# Antibody Fv substitutions against CyaY

The target is the iron donor protein CyaY from Alphaproteobacteria.

Target sequence (residues unprefixed): MNNFKEAANKTLNQIFDMVEKNYEFLEVDFEDENLKIEKDEKVFIVSVHNPTSQIWLSSPISGAHHFELINNTNDWIGTRDKNLNLIKVLEMELGSLK

Starting Fv (heavy H: and light L:, each numbered sequentially): VH: QVQLQESGGGLVQPRGSLKLSCAASGFDFGDYDMNWVRQAPGKGLEWVARILEAKALGATYYADSVRDRFTISRDDSQSMLYLQMNNLKTEDTGIYYCVRKKFSSPVHYWGQGTTLTVSS VL: DIQLTQSPSSLAVSAGEKVTMNCKSSQNLLFSAKGRNYLAWYRQKPGQSPKLLIYWGSTRESGVPDRFTGSGSGTDFTLTISSVQAEDLAVYYCKQSLSPSTFGGGTKLEIK

Predicted starting complex, target first:
Amino acid sequence: MNNFKEAANKTLNQIFDMVEKNYEFLEVDFEDENLKIEKDEKVFIVSVHNPTSQIWLSSPISGAHHFELINNTNDWIGTRDKNLNLIKVLEMELGSLK
Amino acid sequence: QVQLQESGGGLVQPRGSLKLSCAASGFDFGDYDMNWVRQAPGKGLEWVARILEAKALGATYYADSVRDRFTISRDDSQSMLYLQMNNLKTEDTGIYYCVRKKFSSPVHYWGQGTTLTVSS
Amino acid sequence: DIQLTQSPSSLAVSAGEKVTMNCKSSQNLLFSAKGRNYLAWYRQKPGQSPKLLIYWGSTRESGVPDRFTGSGSGTDFTLTISSVQAEDLAVYYCKQSLSPSTFGGGTKLEIK
């Protein structure tokens, strides 16, 4: 898993499927390397940022996060806080909207 | 009733700067993503920049050809979209369109365009 | 970036004839989780802004005549005009929206 674009695409597809299967009360859609997850007034954007080879999260709960792929893994870890994992942050925050 | 009116185009020398504006009316401006798309004389269309709706915190995206030279911004209280263009090159010459887009919707509204000419 | 290659670059036909034009993408435009092709077709008449004809590969925009048909999937897409009319004089562009939007170079349609 050395190709950023391939890994990012796989991850966005994984998040899309997770939301549709486990969070049916949320709306999810995709366009222009952006995944939009929303409920009422709350909008999450998960986007591919090609210039930095990162996935960016805009969260109405926790704000902006930048994630980088850990070499030879499928883990996306916060660039500003190495304890943050993209999938775990989403699961925590989307779960809180139930 | 939807209207998008671009302005601020003109003739500029290479390495110059210019700011384009797009006045929007007839809709709730903050609810929409906004884009700039350009078309060089006799050429095809090229997407330039995008700024997302207010709820998405106004995230911005740029084509590689303009990154670090152009800045898209919006003023939702005045329903205005802007494009600040610095270090202009002759290949930036063209018609610049303001384009309203709802996320993942087929509906687009295009302005009439404003012309930028970058020439000595 | 995703590159879109349109062919032919131009063509001229008589009114009533069938026209086919192609758009080839450097990358697969199908978002697998959604099963959607992120490919649209636009028509730009002389002196006008582009107008949407087809989205998601094959869905016709409201108000677009049924003589316009979009087909294909993945990397290869086709716009067909079953019986060309004089008002179809335009340049036709494909556009992808899987990654930040890019346009094809266009196909110019002229009516003899």

All structures and binding changes here are computational predictions, not observations.

## L:S32->E

If L:S32->E is introduced, binding is predicted to improve. This CDR-L1 position hydrogen bonds to helix residue N13 before and after, now through its backbone. The glutamate forms no salt bridge, so the contacts leave the gain unexplained. This variant becomes the parent sequence.

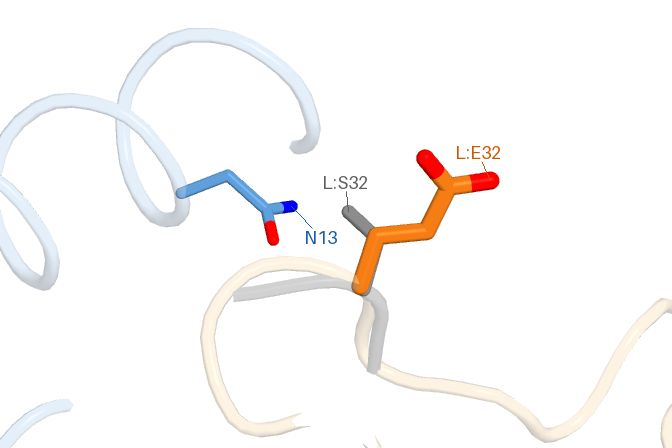
L:S32->E beside N13, with the old side chain gray, the new one orange and target residues blue. Each close-up shows one of several predicted models, with close polar atoms joined by dashes; the discussion ignores those that don't recur across predictions.

## L:S99->N

The L:S99->N variant is expected to bind worse. Serine and asparagine both rest against E33 from CDR-L3, and the small shifts elsewhere offer no clear cause. The parent sequence keeps serine.

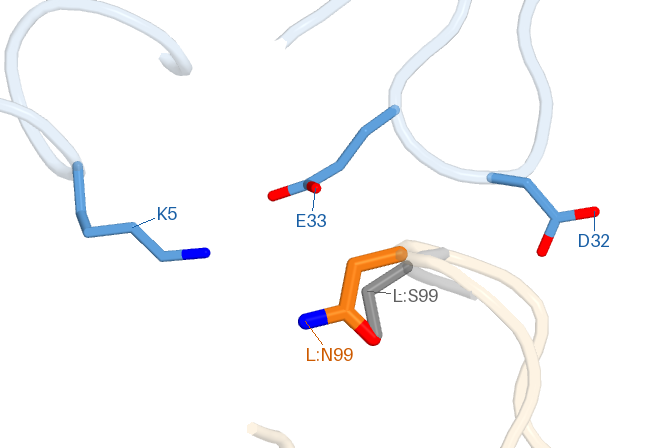
L:S99->N with target K5, D32 and E33.

## H:L52->M + H:S104->G

For H:L52->M + H:S104->G, the prediction is a better binder. Methionine preserves leucine's hydrophobic contact with I45 from CDR-H2. In CDR-H3, glycine gives up serine's hydrogen bonds to D29 and the F30 backbone but keeps its backbone bond to E31. Added flexibility at either site may improve the fit, though neither substitution is isolated. Both enter the parent sequence.

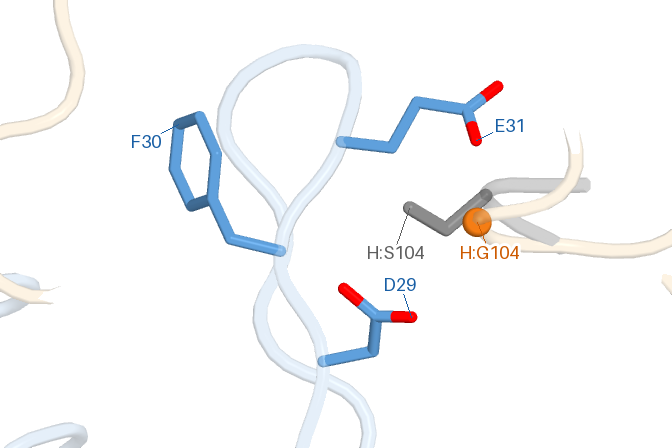
H:S104->G with target D29, F30 and E31.

## H:G104->R

With H:G104->R, modelled binding weakens. Arginine reaches D29 and forms a salt bridge with E27, but the backbone bond to E31 disappears, and neighboring H:F103 loses contact with F30 and E31. The new charge pair probably does not repay the disturbance to the loop. Glycine stays.

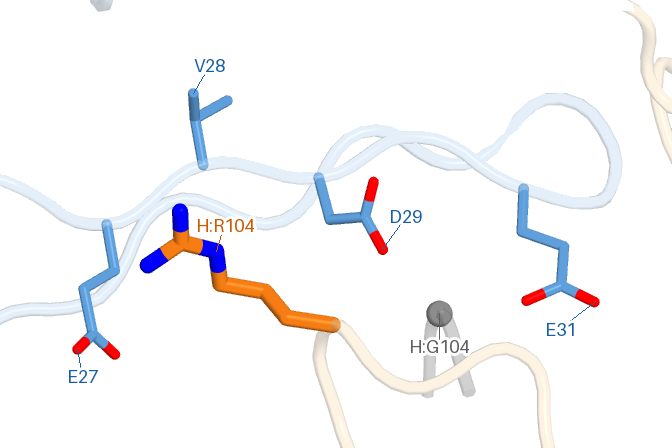
H:G104->R with target E27, V28, D29 and E31.

## H:R50->Y + L:P100->V

The H:R50->Y + L:P100->V variant is predicted to bind about equally well. Tyrosine still lies against D32 but trades arginine's salt bridge for a hydrogen bond to N34. Valine only grazes E33, where proline sits snugly. New polar contacts, H:K55 to E38 and L:S99 to E33, may offset the losses. Neither substitution is kept.

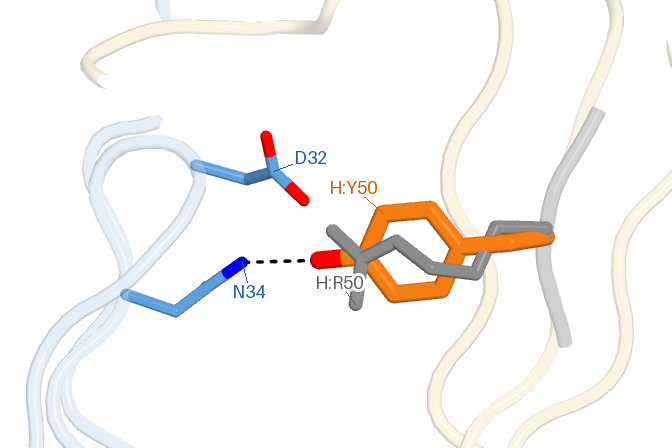
H:R50->Y with target D32 and N34.

## H:L57->I

H:L57->I is computed to be a neutral change. Both isomers merely brush S58 from CDR-H2, so moving the side chain's branch point probably matters little. The parent sequence is unchanged.

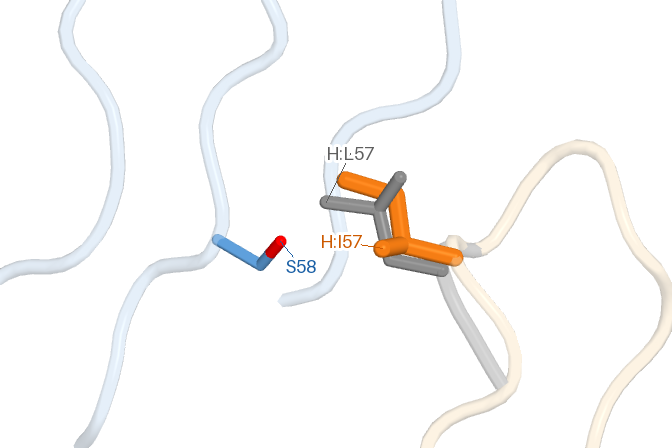
H:L57->I beside target S58.

## H:S105->Q + L:S97->L

If H:S105->Q + L:S97->L is introduced, binding is expected to weaken sharply. Local contacts persist: H:105 skims E31, and L:97 bonds backbone to backbone with D32. In CDR-L1, however, L:E32 and L:A33 lose their bonds to N13, and L:F31 leaves L12. Extra bulk at either site may shift the Fv away from the helix. Both substitutions are dropped.

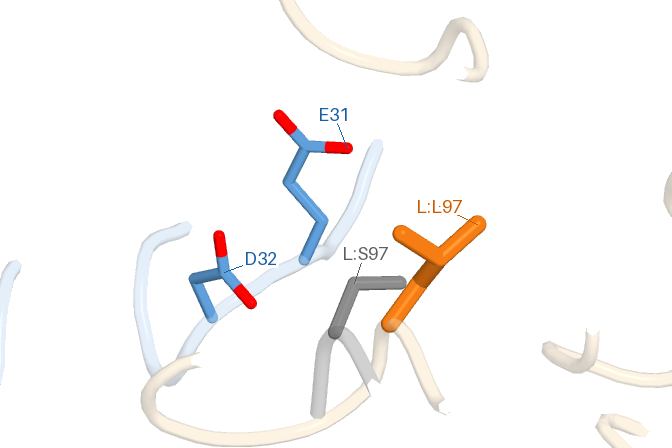
L:S97->L with target E31 and D32.

## H:E53->P + H:G104->S

The H:E53->P + H:G104->S variant binds far worse in the prediction. Proline removes the salt bridge to K36 and may distort CDR-H2, while serine restores its earlier bonds to D29 and F30. The lost charge pair is a plausible cause, but serine may share the cost. Neither is retained.

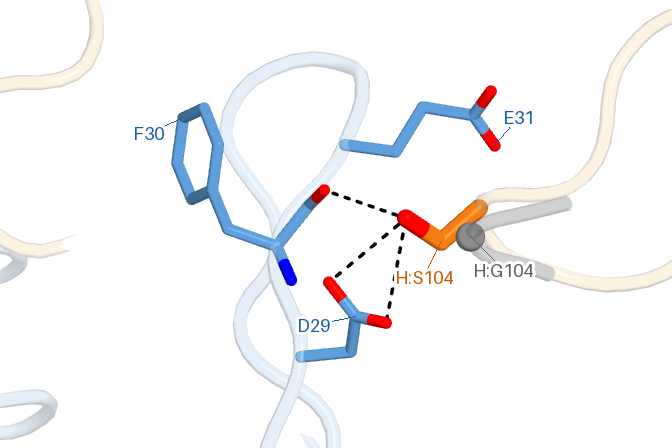
H:G104->S with target D29, F30 and E31.

## L:R36->N + L:L98->Y

The forecast for L:R36->N + L:L98->Y is a better binder. Asparagine gives up a marginal contact with D29. Tyrosine keeps leucine's contact with F30 and backbone bond to E33, adding a hydrogen bond to N9 and a backbone bond to D32. These may outweigh nearby losses, including the H:Y61 bond to N34, but the gain belongs to the pair. Both join the parent sequence.

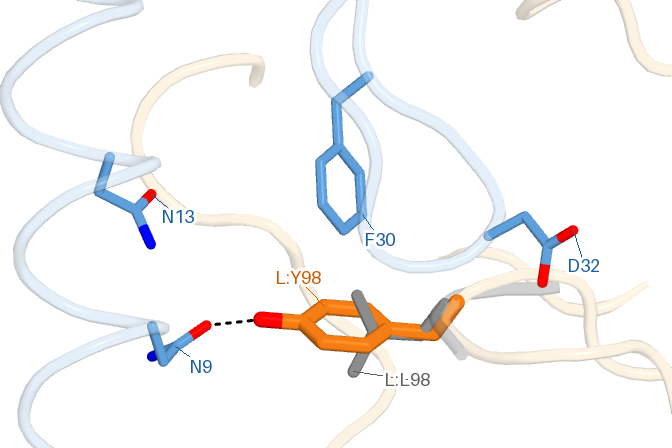
L:L98->Y with target N9, N13, F30 and D32.

## L:Y98->G

Introducing L:Y98->G is predicted to weaken binding greatly. Contacts with F30, N9 and D32 vanish, leaving only the backbone bond to E33. Glycine probably leaves a gap over F30 and loosens the backbone pairing. Tyrosine stays.

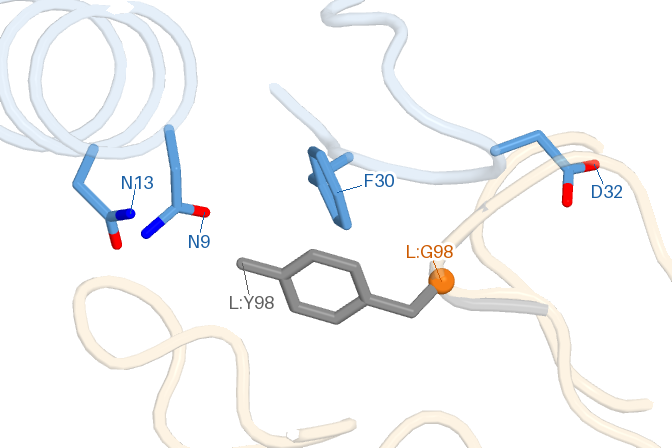
L:Y98->G with target N9, N13, F30 and D32.

## H:R50->E

The H:R50->E variant is expected to bind about as well as the parent sequence. Salt bridges to E31 and D32 give way to a negative charge near D32. That should be unfavorable, so the contacts do not explain the tolerance. Arginine remains.

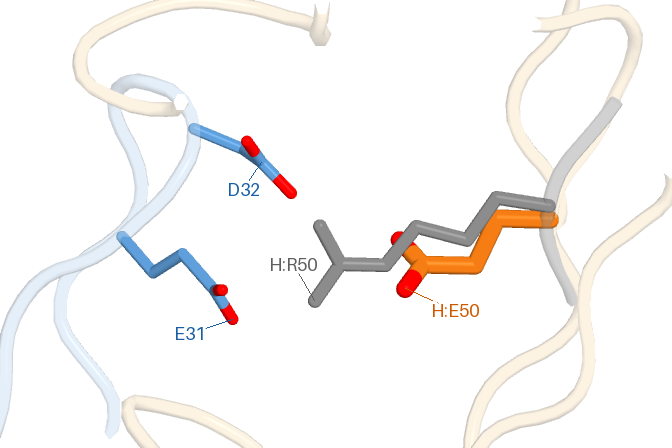
H:R50->E with target E31 and D32.

## L:Y38->R

L:Y38->R is modelled as a worse binder. Arginine retains tyrosine's contact with F30, including the hydrogen bond to its backbone, but no longer lies against E31. L:F31 also loses L12, and L:Y98 its bond to D32, suggesting that the rigid ring helps seat both light-chain loops. The substitution is dropped.

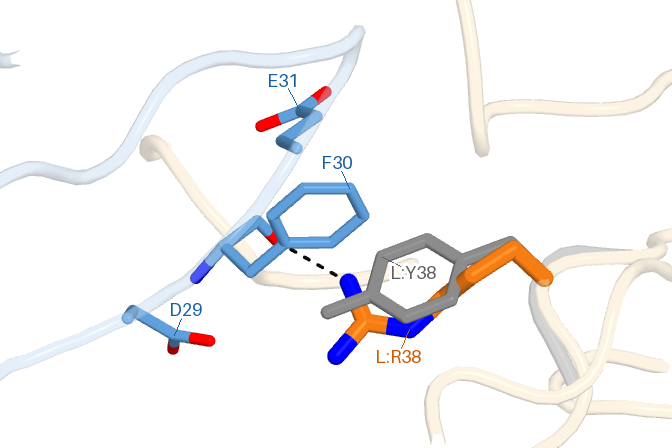
L:Y38->R with target D29, F30 and E31.

## H:F103->Y + H:G104->Y

With H:F103->Y + H:G104->Y, predicted binding weakens. Phenylalanine spans D29, F30, E31, N34 and K36, whereas H:Y103 keeps only D29 and K36. H:Y104 lies along E27 to D29, and its backbone bond moves from E31 to D29. The added bulk appears to shift CDR-H3 along the strand, and either substitution could contribute. Neither is kept.

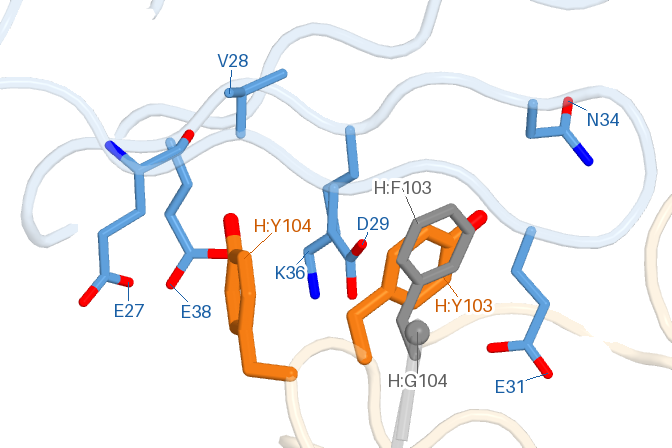
H:F103->Y + H:G104->Y with target E27, D29, E31, N34 and K36.

## L:F31->I + L:K34->Y

The L:F31->I + L:K34->Y variant is computed to bind much worse. Phenylalanine nestles among L12, N13, F16 and F30, while isoleucine scarcely reaches N13. Tyrosine covers much of that patch and bonds to N13, but forfeits lysine's salt bridge to D29. CDR-L1 also loses its backbone bonds to N13, so a ring supplied from another position seems a poor replacement. The parent sequence stands.

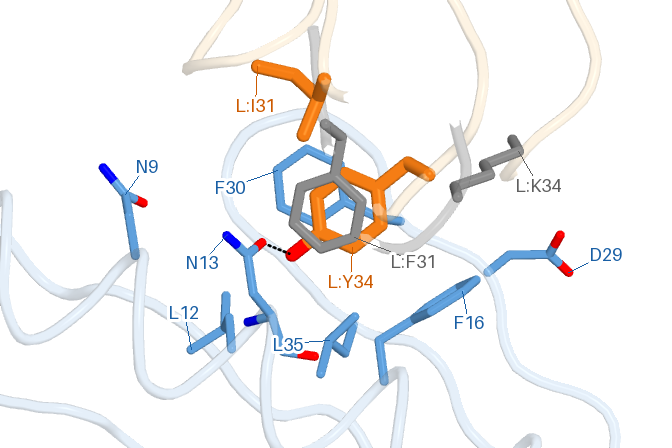
L:F31->I + L:K34->Y with target L12, N13, F16, D29 and F30.

## H:A56->W + H:F103->Q

For H:A56->W + H:F103->Q, expect a worse binder. Where alanine just reaches I45, tryptophan spreads over K36, E38, V43 and I45. Glutamine, however, reduces phenylalanine's broad footprint to glancing contacts with E31 and K36, and the H:E53 salt bridge to K36 is lost. These losses probably outweigh the new surface. Neither substitution advances.

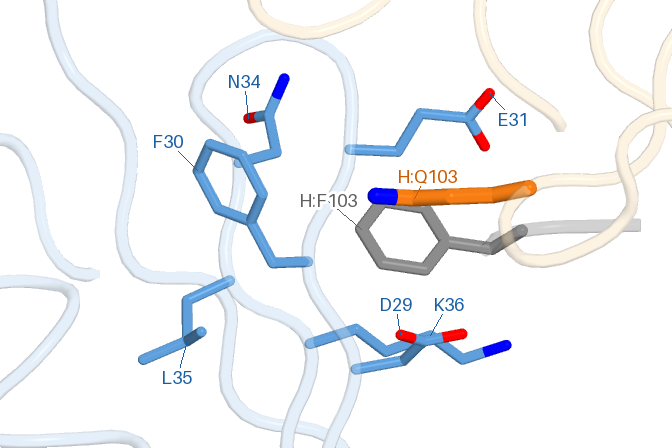
H:F103->Q with target D29, F30, E31, N34 and K36.

## L:Y98->F

If L:Y98->F is introduced, binding is predicted to stay about the same. The hydrogen bond to N9 goes, while the F30 contact and the backbone bonds to D32 and E33 survive. Set beside the glycine variant, this suggests that the ring matters much more than the hydroxyl. Tyrosine is retained.

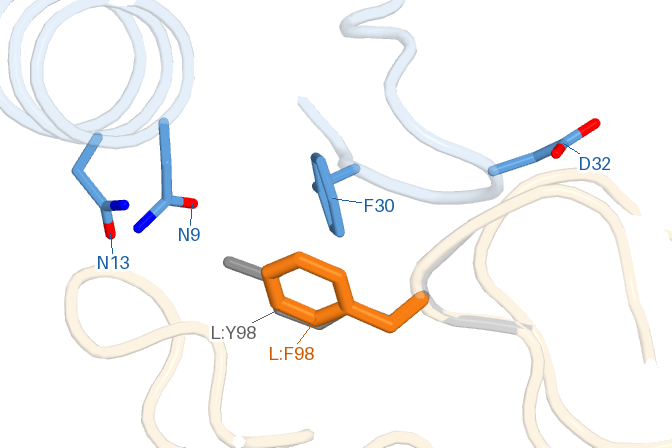
L:Y98->F with target N9, N13, F30 and D32.

## H:L52->M + H:S104->G + L:S32->E + L:R36->N + L:L98->Y

The best design overall carries these substitutions. It is predicted to bind far better than the starting Fv, with a confidently modelled interface.

Final sequence: VH: QVQLQESGGGLVQPRGSLKLSCAASGFDFGDYDMNWVRQAPGKGLEWVARIMEAKALGATYYADSVRDRFTISRDDSQSMLYLQMNNLKTEDTGIYYCVRKKFGSPVHYWGQGTTLTVSS VL: DIQLTQSPSSLAVSAGEKVTMNCKSSQNLLFEAKGNNYLAWYRQKPGQSPKLLIYWGSTRESGVPDRFTGSGSGTDFTLTISSVQAEDLAVYYCKQSYSPSTFGGGTKLEIK

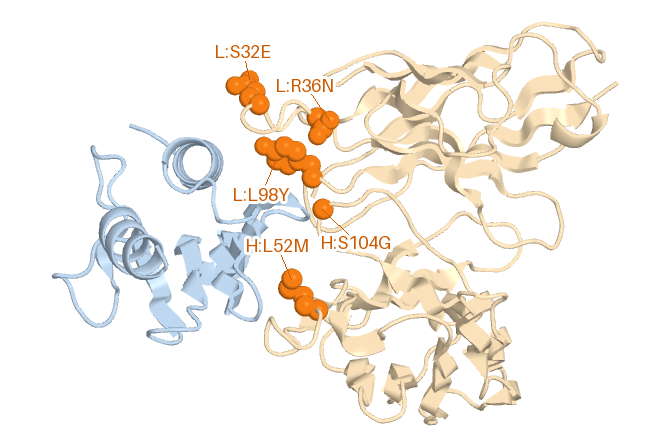
The final complex, with CyaY pale blue, the Fv pale orange and side chains that differ from the start as orange spheres.

The predictions favor aromatic side chains gathered around target F30: L:F31 toward the helix, L:Y38 and H:F103 along the strand, and tyrosine or phenylalanine at L:98. Single substitutions support this at L:38 and L:98, whereas the evidence for L:F31 and H:F103 comes from pairs. Backbone hydrogen bonds appear to hold this arrangement, linking CDR-L1 to N13, CDR-H3 to E31, and CDR-L3 to D32 and E33.

Glycine is favored at H:104, glutamate at L:32, and serine over asparagine at L:99. The H:E53 salt bridge to K36 looks worth preserving, although it is never tested alone. H:50 tolerates even charge reversal, and H:57 accepts a conservative swap.

Although the site is acidic, the predictions discourage adding arginine at H:104 or L:38. They also discourage stripping the central rings or enlarging H:S105 and L:S97 together. Above all, they favor keeping the loops seated around F30 over gaining contacts at the edge of the site.